Mutating a nanobody against a HicA family toxin

The site on this type II toxin-antitoxin HicA family toxin from Actinomycetes posed a mixed chemical problem. Its helices and loops set leucines and an isoleucine among arginines, lysines and an aspartate, so a binder had to cover nonpolar surface while accommodating charges of both signs.

The target sequence, possibly one domain of the protein: MPNFPACRGRELLAAVKRLGYTVTRQSGSHRTMEAPGRPRLLFSFHDNAEVPPGLVRKVLVRDIGLDVDTALDILKG

The starting nanobody: EVQLVESGGGLVQPGGSLRLSCAASGRTSSIIVMGWFRQAPGQEREFVALILWRSGSTDYSDSAKGRFTISRDNAKNTVYLQMNSLKPEDTGVYFCAAFGRGEGGDQYWGQGTQVTVSS

The two are predicted to dock like this:
Amino acid sequence: MPNFPACRGRELLAAVKRLGYTVTRQSGSHRTMEAPGRPRLLFSFHDNAEVPPGLVRKVLVRDIGLDVDTALDILKG
Amino acid sequence: EVQLVESGGGLVQPGGSLRLSCAASGRTSSIIVMGWFRQAPGQEREFVALILWRSGSTDYSDSAKGRFTISRDNAKNTVYLQMNSLKPEDTGVYFCAAFGRGEGGDQYWGQGTQVTVSS
């Protein structure tokens, strides 16, 4: 299984926006992300925070349901 | 910006097939992902399929897997959705979407093409 990189919070946000997600609610560092027909995402990190590899993988593969190669591709942009 | 024009919708019987097309124009070099969403009457828009423009990697909704195929023609800046084994539940307006790299959430939507599956 390929290892996922860590990334900045803004990079993970940009990746999910490429899947059609938008920020629908924001309170401090907490953001609600929604996309039509996809699971709601709740993020609790700032744009410059480091998101560890395990959380990046969980969001893209487990929560959203992308296969690993597609998840890595969307991160690269 | 980016303009998206869908075509190929129509009326088909259950079990039938349609091929949708979506041509992109404008600042197309900014597009990272193209895809299809649909909206049935009285329901919210839902994801159907997407394709990453450079790699060709794809993602499908559960309802689309095995029946629909998304593909691209980079030379024409066009994405296609081949829809086979259509069911009445597939009825709705199909919207093309394009998503860019931009931090502002560059998201572009077409005006939609109607697909009706009825016996």
């Amino acid at each position: 299984m390929p290892n996922f990189p860590a990334c900045r919070g803004r990079e993970l946000l940009a990746a999910v926006k490429r899947l059609g997600y938008t920020v629908t609610r924001q309170s401090g560092s907490h953001r609600t992300m929604e996309a039509p027909g996809r699971p709601r995402l709740l993020f609790s990190f700032h744009d410059n925070a480091e998101v560890p590899p395990g959380l990046v993988r969980k969001v893209l593969v487990r929560d959203i349901g992308l296969d690993v190669d597609t998840a890595l591709d969307i991160l690269k942009g | 910006e980016v303009q998206l024009v869908e075509s190929g919708g129509g009326l088909v019987q259950p079990g039938g097939s349609l091929r949708l097309s979506c041509a992109a124009s404008g600042r197309t070099s900014s597009i990272i992902v193209m895809g299809w969403f649909r909206q049935a009457p009285g329901q919210e828009r839902e994801f159907v399929a997407l394709i990453l423009w450079r790699s060709g990697s794809t993602d499908y909704s559960d309802s689309a897997k095995g029946r629909f195929t998304i593909s691209r023609d980079n030379a024409k800046n066009t994405v296609y959705l081949q829809m086979n084994s259509l069911k009445p539940e597939d009825t709705g307006v199909y919207f093309c979407a394009a998503f860019g790299r931009g931090e502002g959430g560059d998201q572009y939507w077409g005006q939609g093409t109607q697909v009706t599956v009825s016996s």

All structures and binding changes were computed by a model, and none was measured in the lab. Numbering ran sequentially along each chain, without an antibody scheme. Each mutant was made from, and compared with, the best nanobody so far, called the parent.

Leu50Val shortened a CDR2 side chain that lay against target Leu19. The mutant was predicted to be affinity-enhancing and became the parent. Val50 only grazed target Leu19 and Arg38, so added contact did not explain the gain. The smaller, still nonpolar residue may have let its neighbours settle better.

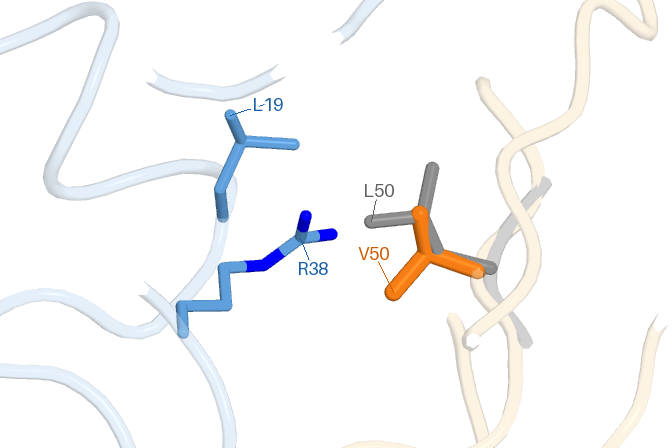
Leu50Val with target Leu19 and Arg38, showing the old side chain in gray, the new one in orange and target residues in blue. Throughout, dashed lines are the polar contacts of just the one model drawn; some don't hold up in repeat predictions, and the text doesn't count them.

Glu103Ser replaced a CDR3 acid at the fringe of target Arg10, Ala14 and Lys17. The predicted outcome was a loss of affinity, and the parent was kept. Ser103 made a backbone hydrogen bond to target Lys17, but this may not have made up for removing a negative charge near basic residues.

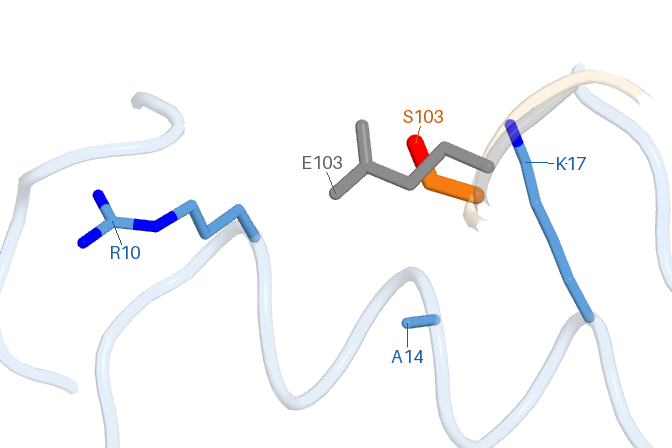
Glu103Ser with target Arg10, Ala14 and Lys17.

Val50Ser + Asp59Ser changed two CDR2 residues. Val50 brushed target Leu19 and Arg38, while Asp59 formed a salt bridge with Arg38 and rested on target Leu66. Computed binding showed a large decrease, and the pair was discarded. The model could not place the mutant reliably. Losing the salt bridge or the nonpolar group near Leu19 could have been responsible.

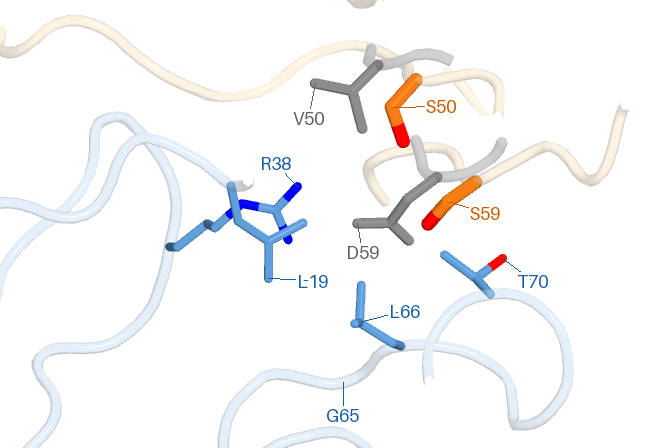
Val50Ser + Asp59Ser with target Leu19, Arg38, Gly65, Leu66 and Thr70.

Ser57Arg lengthened a CDR2 residue that touched target Thr70 and hydrogen-bonded to Asp73. Predicted affinity was essentially unchanged, so serine stayed. Arg57 lay along target Asp69, Thr70 and Asp73, forming salt bridges to the aspartates, and binder Leu52 gained contact with Thr70. The cost of desolvating and ordering a long charged side chain may have cancelled these gains.

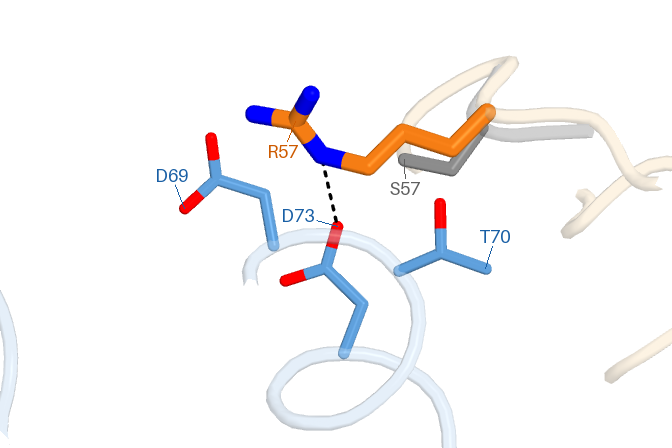
Ser57Arg with target Asp69, Thr70 and Asp73.

Ser55Gln + Phe99Tyr altered a CDR2 serine hydrogen-bonded to target Asp73 and a CDR3 ring lying over target Arg18, Leu19 and Gly20. The prediction classed the mutant as strongly affinity-lowering, and it was dropped. No dependable bound arrangement emerged, and this mutant could not separate the effect of a longer polar residue from that of a hydroxyl on the ring.

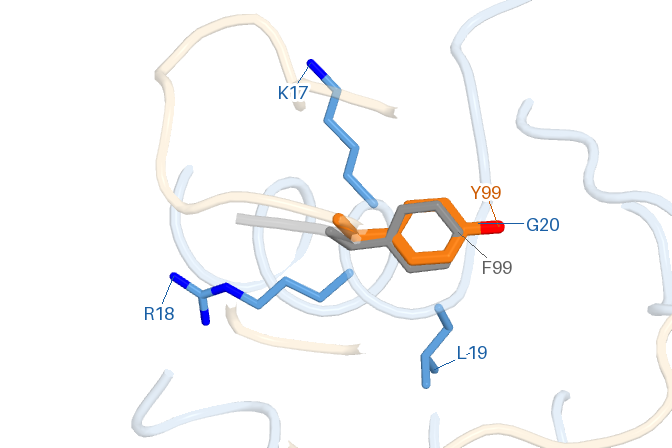
Phe99Tyr, one of the paired mutations, with target Lys17, Arg18, Leu19 and Gly20.

Arg101Tyr replaced a CDR3 arginine that sat near the like charge of target Arg18, hydrogen-bonded to the Lys76 backbone and touched Gly77. A large loss of affinity was predicted, and arginine was retained. Tyr101 held no stable contact with the target. The arginine's reach and hydrogen bonding at the target's C-terminal end probably outweighed any repulsion.

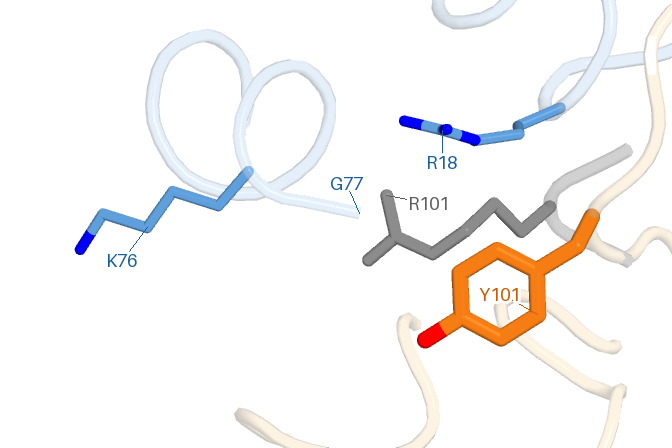
Arg101Tyr with target Arg18, Lys76 and Gly77.

Ser55Tyr put an aromatic ring in place of the CDR2 serine bonded to target Asp73. Computed binding increased, and this mutant became the parent. Tyr55 packed against target Asp73 and Lys76 and hydrogen-bonded to the Gly77 backbone, while the backbone of binder Thr58 gained a bond to target Thr70. The ring likely covered side-chain carbons that serine was too short to reach.

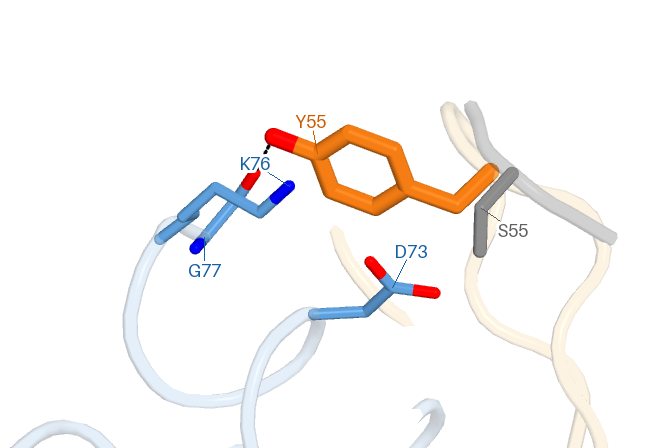
Ser55Tyr with target Asp73, Lys76 and Gly77.

Asp59Glu + Glu103Gln lengthened the CDR2 acid that paired with target Arg38 and touched Leu66, and neutralized the CDR3 acid skirting target Arg10 and Ala14. Modelled affinity was reduced, and neither mutation was kept. Both new residues preserved the old contacts, but binder Phe47 lost contact with target Gly37, and binder Thr58 lost its bond to Thr70. The longer acid may have shifted the fit, or the missing charge may have mattered, as suspected for Glu103Ser.

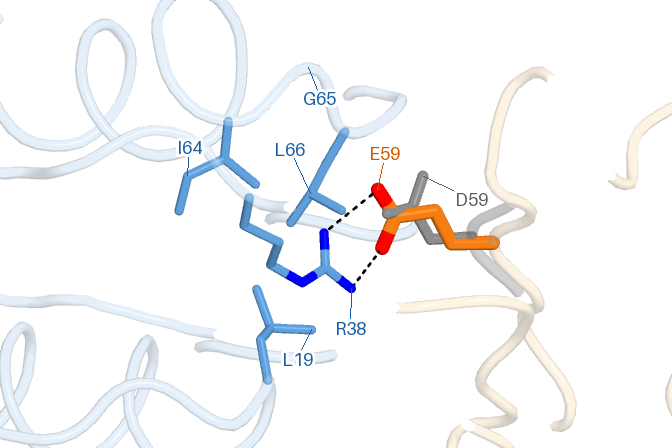
Asp59Glu, one of the paired mutations, with target Leu19, Arg38, Ile64, Gly65 and Leu66.

Val33Trp + Arg101Asp changed two residues beside target Arg18. Val33 in CDR1 leaned on it, and Arg101 made a backbone hydrogen bond to it despite their like charges. The mutant was predicted to be strongly affinity-lowering and was set aside. Its position on the target was uncertain. Tryptophan may have been too bulky, or aspartate may have failed to replace arginine's interactions even with a complementary charge.

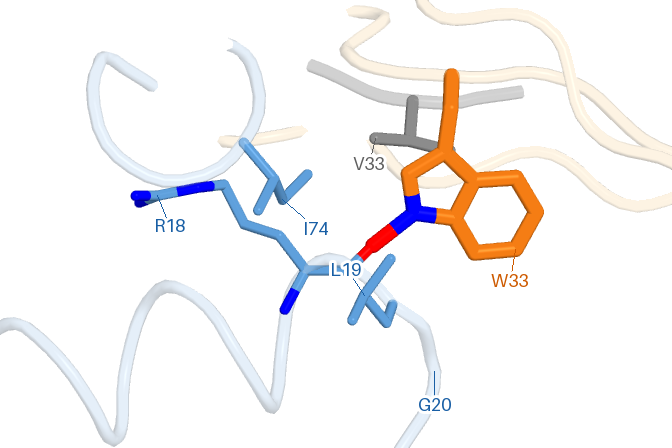
Val33Trp, one of the paired mutations, with target Arg18, Leu19, Gly20 and Ile74.

Gly102Gln added a side chain where CDR3 passed lightly over target Ala14 and Lys17. The predicted outcome was a loss of affinity, so glycine remained. Gln102 found no lasting partner on the target. The loop may have needed glycine's backbone freedom.

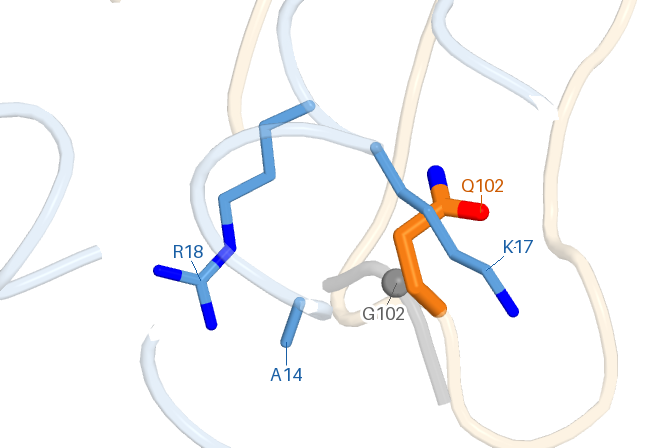
Gly102Gln with target Ala14, Lys17 and Arg18.

Tyr55Arg exchanged the CDR2 ring that covered target Asp73 and Lys76 and bonded to the Gly77 backbone. Computed binding decreased, and the parent stood. Arg55 still lay against Asp73 and Lys76 and hydrogen-bonded to the backbones of Asp73 and Gly77. A flexible cation beside a lysine was probably a poorer match than a rigid, neutral ring.

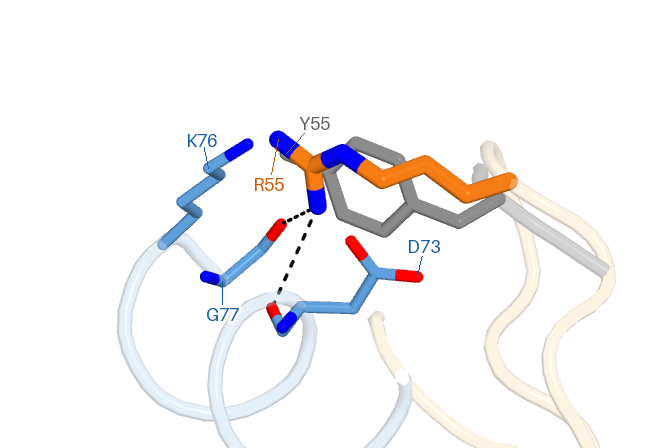
Tyr55Arg with target Asp73, Lys76 and Gly77.

Arg54Lys swapped one base for another at a CDR2 position in marginal contact with target Gly77. Predicted affinity stayed about the same, and the mutation was not adopted. Lys54 made the same faint contact, suggesting that this edge position did not distinguish the two.

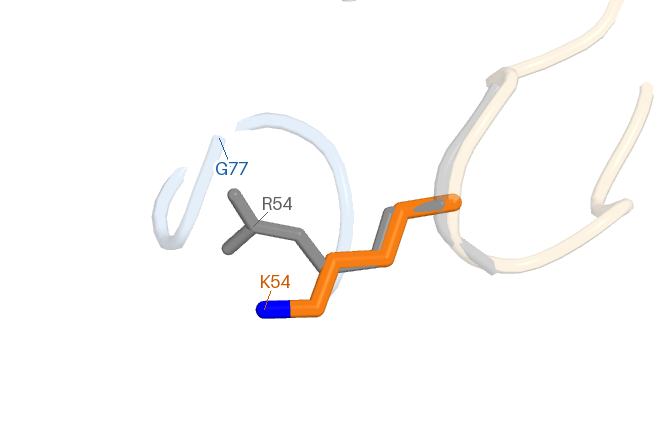
Arg54Lys with target Gly77.

Ile32Gln made a CDR1 residue polar where it packed against target Arg18 and Gly77. The model marked the mutant as affinity-lowering, and isoleucine was kept. Gln32 touched Arg18 but no longer Gly77. Hydrogen bonds also disappeared from binder Tyr55 to target Gly77, from binder Arg101 to target Arg18, and from binder Gln107 to target Lys17. The branched nonpolar side chain seemed to help seat the other loops.

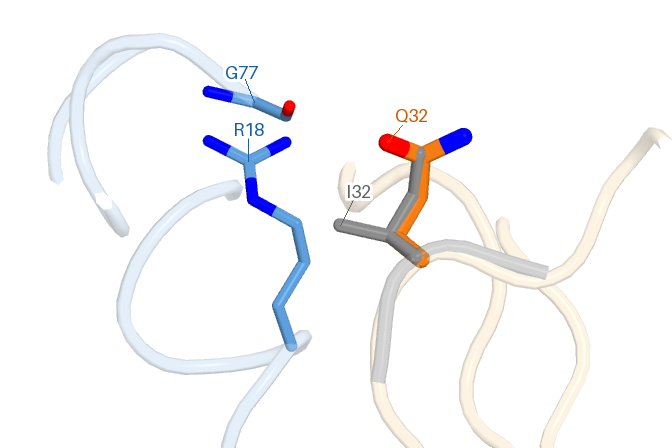
Ile32Gln with target Arg18 and Gly77.

Leu52Ile + Tyr55Phe made two conservative changes in CDR2. Leu52 rested on target Asp73 and Ile74, while Tyr55 covered Asp73 and Lys76 and bonded to the Gly77 backbone. A gain of affinity was predicted, and the double mutant became the parent. Both new residues kept the same packing partners, and the bond to Gly77 was lost, so it appeared dispensable. The contacts did not explain the gain, and neither mutation could be credited alone.

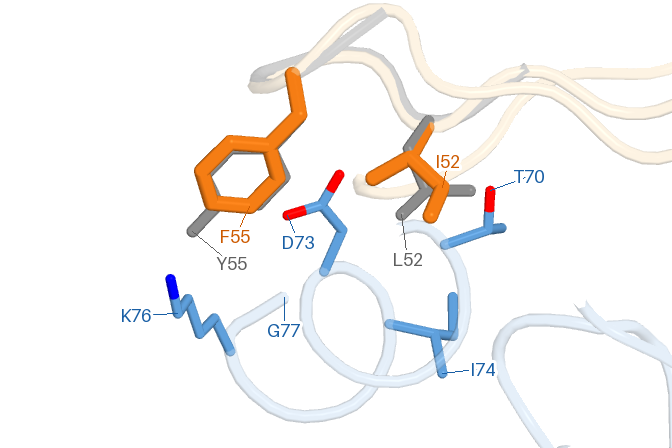
Leu52Ile + Tyr55Phe with target Thr70, Asp73, Ile74, Lys76 and Gly77.

Phe99Leu put an aliphatic side chain in place of the CDR3 ring spanning target Arg18, Leu19 and Gly20. Computed binding fell sharply, and the mutant was rejected. Leu99 reached Arg18 and Leu19 but not Gly20. Hydrophobicity alone seemed insufficient on a patch of exposed backbone suited to a broad, flat ring.

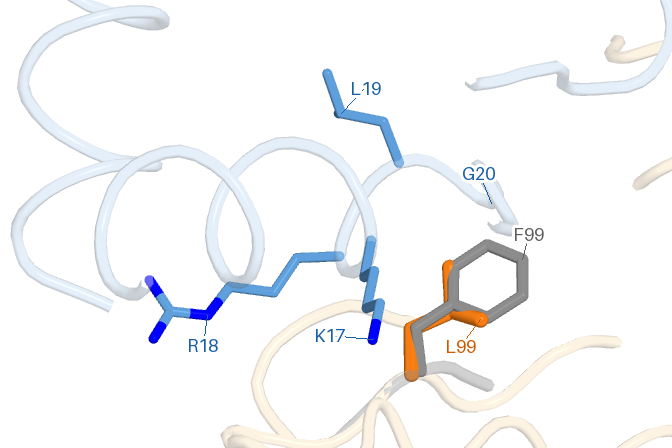
Phe99Leu with target Lys17, Arg18, Leu19 and Gly20.

Phe99Tyr, now on its own, added a hydroxyl to that same ring over target Arg18, Leu19 and Gly20. Predicted affinity was reduced, and phenylalanine stayed. Tyr99 lost contact with Leu19. Binder Arg45 also came away from target Pro36, and binder Gln107 lost its contact with Gly20 and its bond to the Tyr21 backbone. The hydroxyl probably displaced the ring, which may also have contributed to the result for Ser55Gln + Phe99Tyr.

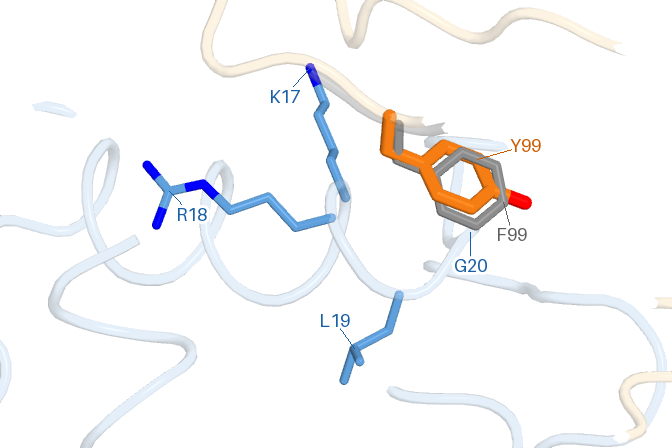
Phe99Tyr with target Lys17, Arg18, Leu19 and Gly20.

Gly100Asp placed an acid at a CDR3 position just within reach of target Arg18. The mutant was predicted to be affinity-lowering and was not carried forward. Asp100 remained in faint contact with Arg18 without forming a salt bridge, and binder Arg101 lost its backbone hydrogen bond to that residue. Replacing glycine may have distorted the loop.

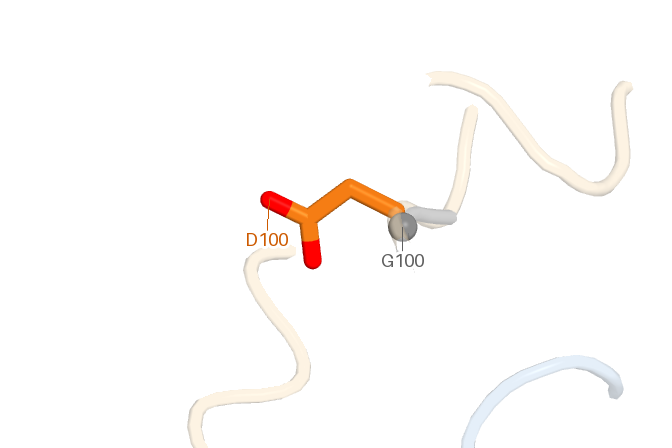
Gly100Asp, with no target residue close enough to be drawn.

The best design overall carried Leu50Val + Leu52Ile + Ser55Phe relative to the start. It had a confidently modelled interface and was predicted to bind far better than the starting nanobody.

Its sequence: EVQLVESGGGLVQPGGSLRLSCAASGRTSSIIVMGWFRQAPGQEREFVAVIIWRFGSTDYSDSAKGRFTISRDNAKNTVYLQMNSLKPEDTGVYFCAAFGRGEGGDQYWGQGTQVTVSS

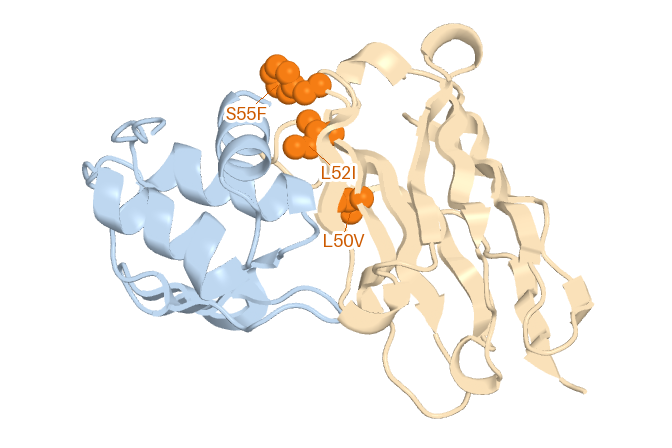
The final complex, with the target in pale blue, the nanobody in pale orange and side chains that differ from the start as orange spheres.

For this target, the predictions favored close nonpolar packing supported by hydrogen bonds to the target's backbone. The patch from target Arg18 to Gly20 preferred binder Phe99 to leucine or tyrosine, with Ile32 and Val33 flanking Arg18 and Gln107 bonding to the Lys17 and Tyr21 backbones. The helix bearing target Asp73, Ile74 and Lys76 favored an aromatic ring at binder position 55, best as phenylalanine together with Ile52. Near target Leu19, binder position 50 did better with valine than leucine. Target Arg38 paired with binder Asp59, and the framework residues Phe37, Arg45 and Phe47, which were never varied, held target Pro36.

The predictions also favored keeping the binder's CDR3 run of Gly100, Arg101, Gly102 and Glu103, even with Arg101 near a like charge. Positions 54 and 57 tolerated the basic replacements tried, without benefit. The changes to avoid were polar residues at Ile32 or Phe99, arginine at position 55 and side chains on those glycines. Extra salt bridges or hydrogen bonds did not by themselves improve predicted binding.